Student: An isoleucine stands out among the acidic residues at this site on the target, an acyl carrier protein from Actinomycetes. I have its sequence, possibly a single domain, and a 65-residue minibinder.

Target: MDRNLIRERVVAMLSETLEIPQEELSDEQIDLRDDLGMTSIDFVDLIELLEGHLGRTVNPEELVDVRTIGDAVDLVIALLSSDTIAPGNA

Starting binder: SELSEEQWERVEAKLQEFAEAAGDGDVDAIEDVYFEHQRKDPMPPEEARAIRRQLRRLRRAARAQ

Predicted structure:
Amino acid sequence: MDRNLIRERVVAMLSETLEIPQEELSDEQIDLRDDLGMTSIDFVDLIELLEGHLGRTVNPEELVDVRTIGDAVDLVIALLSSDTIAPGNA
Amino acid sequence: SELSEEQWERVEAKLQEFAEAAGDGDVDAIEDVYFEHQRKDPMPPEEARAIRRQLRRLRRAARAQ
């Protein structure tokens, strides 16, 4: 999947979670906590939304090193690339 | 999806309970009470999401002041 397409999806998820316009999220260097004011409740909601889009569970520990929008994009790319065992695929 | 009226009544009652437990504290204190509650006695997911949405909106309103 193209990185620009994934970035657009991540920006849409952040916009939905935080209820702020996507145009405010254009810079990948934007810090989720320091610039956007995200707290633990926002990360819980973001994880739930991401799980819905991916169709698998996402461990909160996988977000420990995510600081910026760019980090979030890189995480989603990694999750999509490493999904060799489908959750719920009994 | 949308919560039923009964579900919203539970959400409102729980949010009030958390606010009372937080005392004179701000939104950070209410969030701490919420997470402590969820560790002991988790709410149904859809109701927990509604609580988190209300807390996020309350924090946003406080920051705009």

Tutor: That is the target's Ile41, which faces the binder's second and third helices. Every structure and binding verdict here comes from computation, not experiment. Each candidate mutates the binder and is compared with the baseline, the best design so far.

Student: What does Leu15→Tyr + Phe35→Leu do? Leu15, in helix 1, has no steady contact, while Phe35, in helix 2, rests on the target's Ser40, Ile41 and Val44.

Tutor: It is expected to hurt badly, and no reliable pose emerges. Leucine may cover that patch less well than a ring, but the tyrosine could also be responsible.

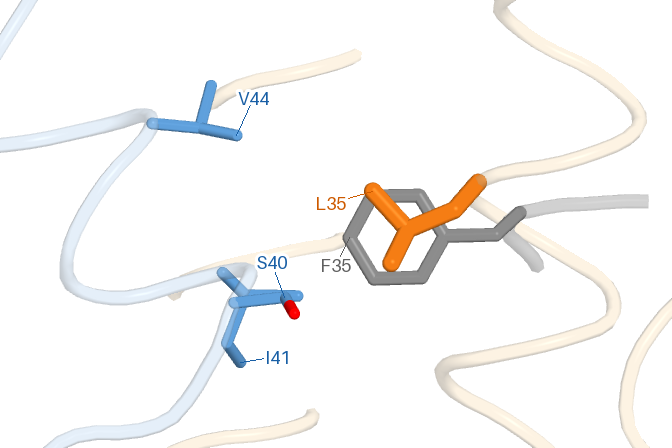
Phe35→Leu beside the target's Ser40, Ile41 and Val44, with the old side chain gray, the new one orange and target residues blue. Dashes in these pictures mark polar contacts in a single prediction; the description keeps to bonds found in a majority of the models.

Student: And Arg59→Lys? This helix 3 arginine lies against the target's Thr39.

Tutor: The predicted effect is strongly negative, with no dependable placement. Lysine keeps the charge, so arginine's reach or flat guanidinium group probably matters.

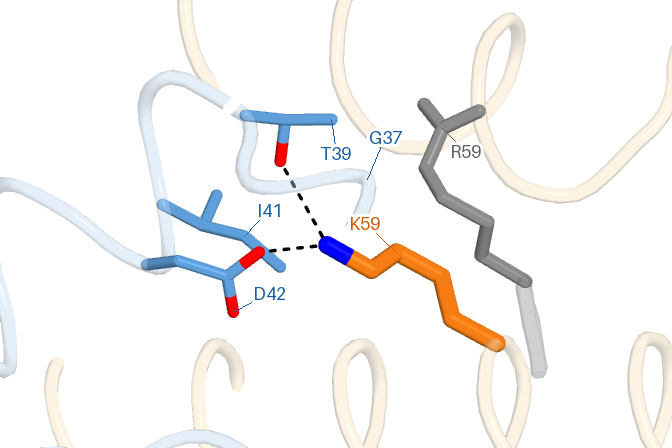
Arg59→Lys near the target's Gly37, Thr39, Ile41 and Asp42.

Student: What about Phe35→Val alone, on the target's Ser40, Ile41 and Val44?

Tutor: It is predicted to weaken binding. Valine only grazes Ile41. Although hydrophobic, it seems too short to span the patch.

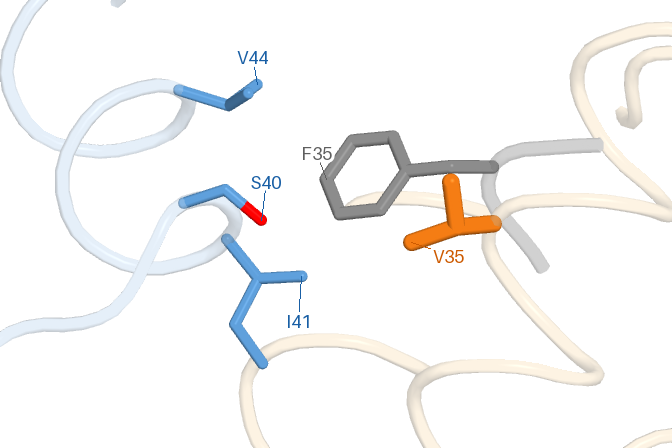
Phe35→Val with the target's Ser40, Ile41 and Val44.

Student: Consider Glu31→Ala + Phe35→Gln. Both original helix 2 residues touch the target's Ile41.

Tutor: That is expected to hurt greatly, leaving the pose uncertain. Shortening one side chain and making the other polar may strip Ile41 of cover, though their shares can't be separated.

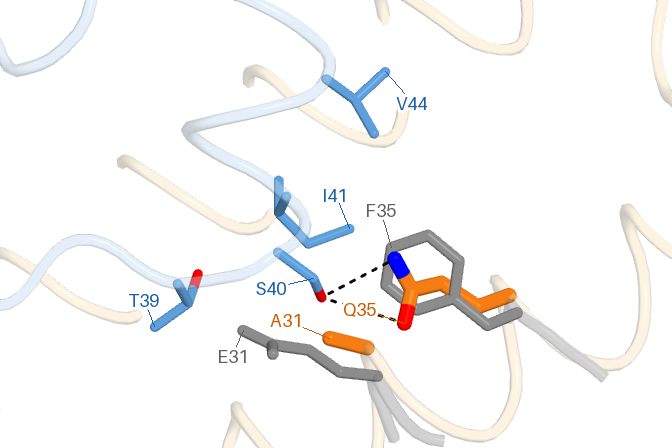
Glu31→Ala + Phe35→Gln near the target's Thr39, Ser40, Ile41 and Val44.

Student: How about Lys40→Arg + Leu55→Val? The binder's Lys40, in helix 2, has no lasting contact, and Leu55, in helix 3, just brushes the target's Ile41.

Tutor: The pair is expected to help and becomes the baseline. Arg40 stays clear of the target and Val55 still only brushes Ile41, so the contacts explain little, and neither mutation can take the credit.

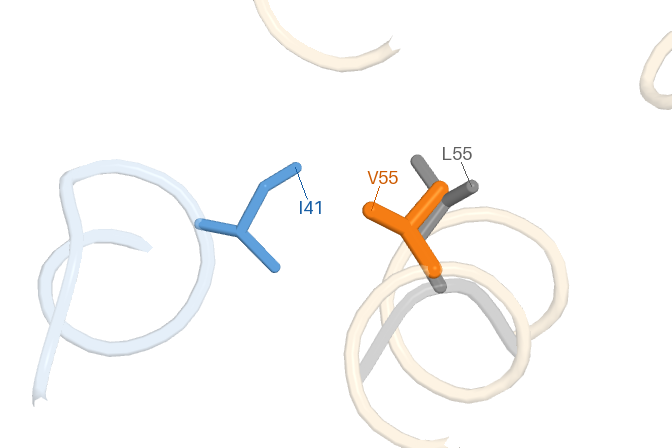
Leu55→Val beside the target's Ile41.

Student: In this baseline, Arg53 on helix 3 forms a salt bridge with the target's Glu19. What happens with Arg53→Lys?

Tutor: The predicted effect is neutral, so the baseline stays. Lysine gives up the bridge and lightly touches the target's Asp45. That bridge looks dispensable, perhaps because other binder arginines also reach Glu19.

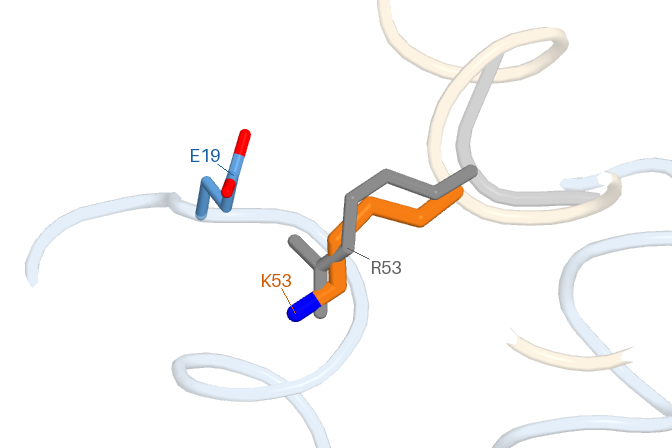
Arg53→Lys with the target's Glu19.

Student: And Arg52→Asn + Arg57→Asn, on the same helix? Arg52 lies across the target's Ile41, Val44 and Asp45 and pairs with Asp45 and Glu48. Arg57 pairs with Glu19.

Tutor: These are predicted to weaken binding sharply. The pose shifts: Asn52 hydrogen-bonds to the target's Thr39 and Asp42, Asn57 finds no steady partner, and the binder's Glu31 and Phe35 slip off Ile41 and Val44 respectively. Short, neutral amides probably cannot replace long cations on this acidic surface.

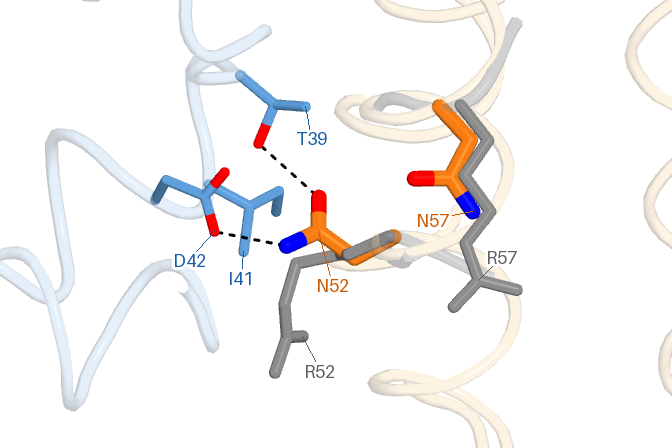
Arg52→Asn + Arg57→Asn near the target's Thr39, Ile41 and Asp42, with the old binder laid onto the new pose.

Student: What of Arg60→Tyr, further along helix 3? The arginine hydrogen-bonds to the backbone of the target's Leu18 and forms a salt bridge with Glu19.

Tutor: It is predicted to strengthen binding and joins the baseline. Tyrosine keeps the backbone hydrogen bond and adds packing against Leu18, which plausibly outweighs the lost bridge.

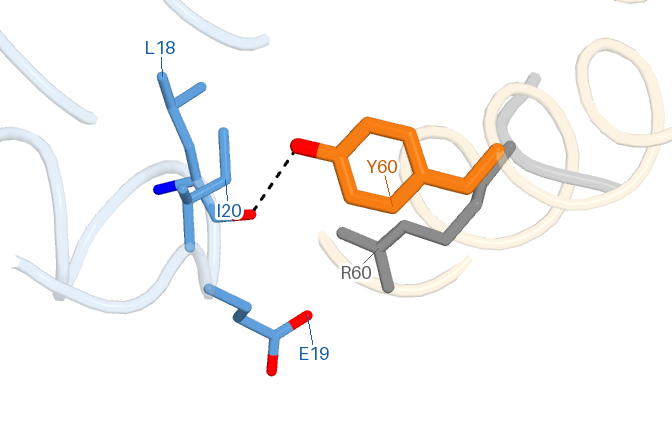
Arg60→Tyr beside the target's Leu18, Glu19 and Ile20.

Student: Take Glu31→Asp + Arg63→Leu. Glu31 now hydrogen-bonds to the target's Thr39 while touching Ile41. Arg63, late in helix 3, rests on the target's Gly37 and bonds to its backbone.

Tutor: The predicted effect is very negative. Asp31 keeps both contacts, but Leu63 has none that persist. The binder's Tyr60 also loses Leu18, while its Tyr34 picks up Ile41. Leucine's side chain cannot donate a hydrogen bond, which may loosen this end of the helix, though Asp31 isn't cleared.

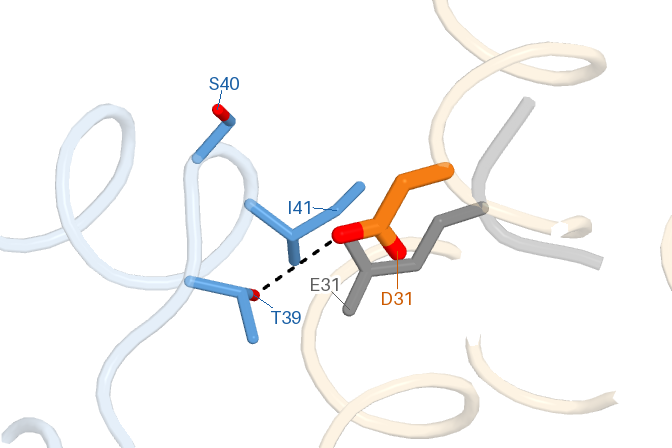
Glu31→Asp with the target's Thr39, Ser40 and Ile41.

Student: Does Arg52→Lys change anything? The original engages the target's Ile41, Val44, Asp45 and Glu48.

Tutor: It is expected to hurt severely, and the binder cannot be placed with confidence. Charge alone appears insufficient: arginine's broad tip is probably better at reaching two carboxylates while the side chain covers hydrophobic surface.

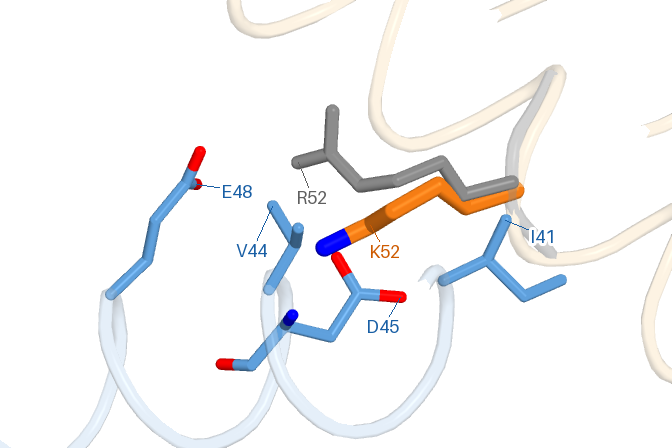
Arg52→Lys laid onto the baseline pose, with the target's Ile41, Val44, Asp45 and Glu48.

Student: What about Glu31→His + Tyr60→Glu? Glu31 meets the target's Thr39 and Ile41, and Tyr60 meets Leu18.

Tutor: The predicted effect is heavily negative, without a trustworthy pose. Glutamate at 60 would bring like charge near the target's Glu19, and histidine may fit poorly at 31. Either could be the cause.

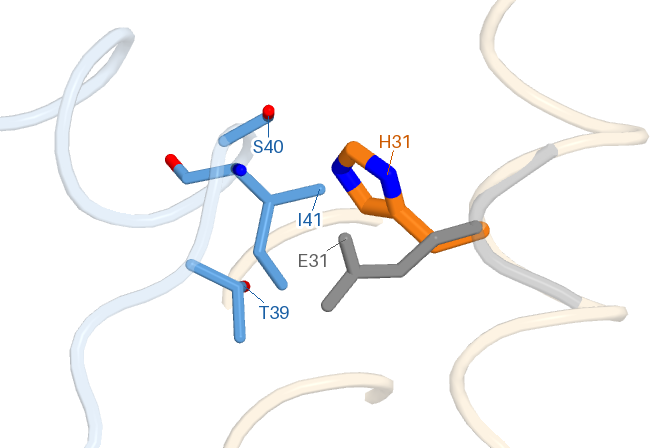
Glu31→His laid onto the baseline pose, with the target's Thr39, Ser40 and Ile41.

Student: And Glu31→Gly by itself, at that contact with the target's Thr39 and Ile41?

Tutor: It is predicted to weaken binding greatly, and no clear pose remains. Glycine has no side chain for either contact, and its flexibility may also unsettle helix 2.

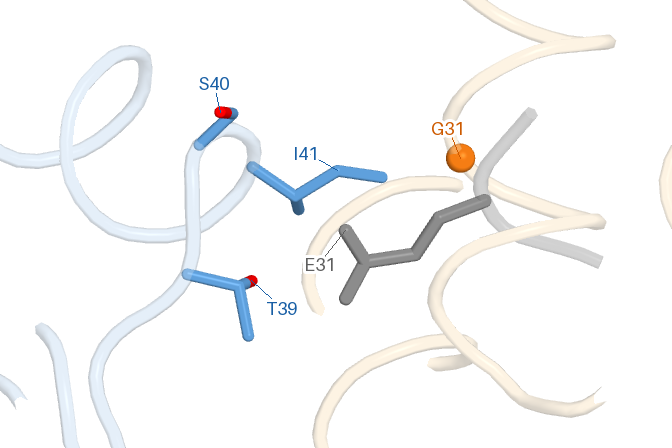
Glu31→Gly near the target's Thr39, Ser40 and Ile41.

Student: How does Phe35→His + Arg53→Glu fare? Phe35 covers the target's Ser40, Ile41 and Val44, while Arg53 now only skims Glu19.

Tutor: The pair is expected to hurt a great deal, with the placement unresolved. Histidine's smaller, polar ring may suit the patch poorly, and the new glutamate could be repelled by the target's acids.

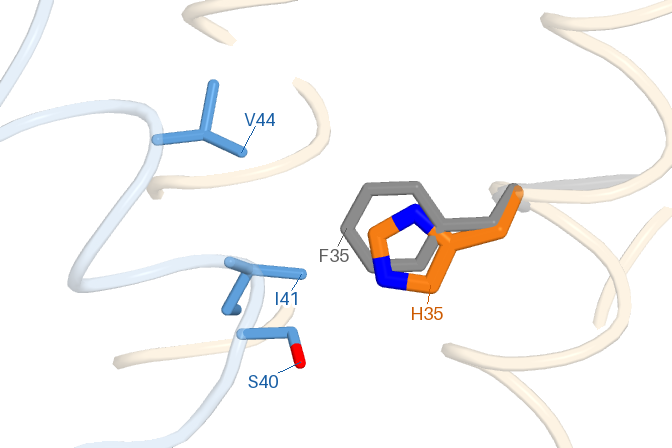
Phe35→His laid onto the baseline pose, with the target's Ser40, Ile41 and Val44.

Student: Suppose we take Gln54→Glu + Val55→Leu, in helix 3. Gln54 has no stable contact, and Val55 by now sits against the target's Ile41.

Tutor: The predicted effect is strongly negative, and no convincing complex forms. Leucine is compatible with a pose in the starting design, so the added negative charge is a suspect, although leucine might fit this baseline less well.

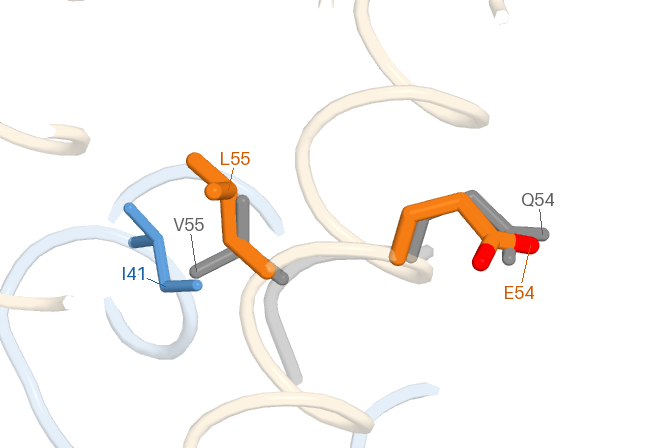
Gln54→Glu + Val55→Leu with the target's Ile41.

Student: And Phe35→Glu + Arg59→Leu? Phe35 lies on the target's Ser40, Ile41 and Val44, and Arg59 on Thr39.

Tutor: They are predicted to weaken binding markedly, leaving the pose in doubt. A carboxylate should suit that largely nonpolar patch poorly, and leucine lacks arginine's reach and charge. Both may contribute.

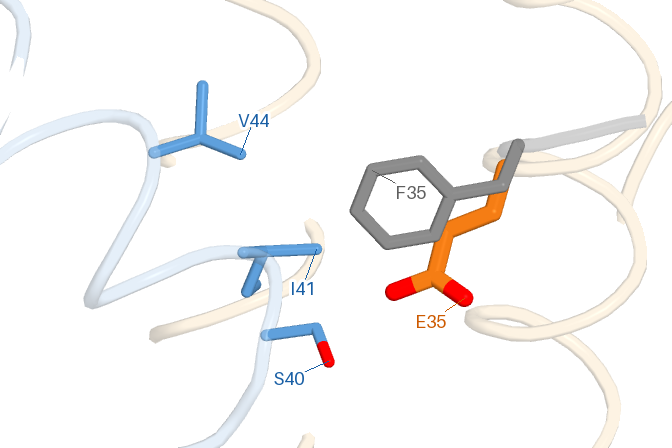
Phe35→Glu laid onto the baseline pose, with the target's Ser40, Ile41 and Val44.

Student: What about Arg57→Lys + Tyr60→Phe? Arg57 pairs with the target's Glu19, and Tyr60 both touches Leu18 and bonds to its backbone.

Tutor: That is expected to hurt substantially. Neither new residue holds a steady contact. Phenylalanine lacks the hydroxyl that probably anchors the ring, and lysine may fall short of Glu19, but their effects are entangled.

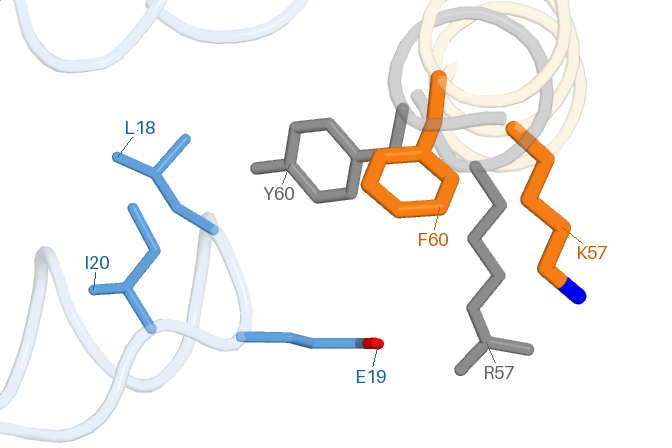
Arg57→Lys + Tyr60→Phe beside the target's Leu18, Glu19 and Ile20.

Student: Which design comes out best overall?

Tutor: The one carrying Lys40→Arg + Leu55→Val + Arg60→Tyr. Its predicted binding is far better than the start's, and its interface is modelled with confidence.

Final binder: SELSEEQWERVEAKLQEFAEAAGDGDVDAIEDVYFEHQRRDPMPPEEARAIRRQVRRLRYAARAQ

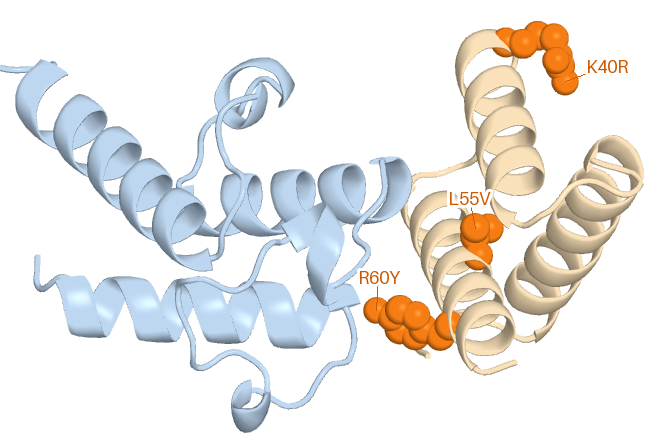
The whole final complex, with the target pale blue, the binder pale orange and side chains that differ from the start as orange spheres.

Student: So what does this target want from a binder?

Tutor: The predictions favor hydrophobic cover surrounded by arginines. The binder's Phe35 supplies a large nonpolar ring over the target's Ile41 and Val44. Val55 also meets Ile41, as does Glu31, which hydrogen-bonds to Thr39.

On helix 3, Arg52 pairs with the target's Asp45 and Glu48, and Arg59 rests on Thr39. Arg49, Arg56 and Arg57 add salt bridges and Arg63 bonds to the target's Gly37 backbone, though none of these is tested alone. Position 60 favors tyrosine, offering both a ring and a hydrogen bond to the target's Leu18.

The predictions argue against shrinking Phe35, removing Glu31's side chain, or putting lysine at 52 or 59, although 53 tolerates it. Polar residues at 35 and extra acids facing the target also look unfavorable, on evidence from paired mutations only.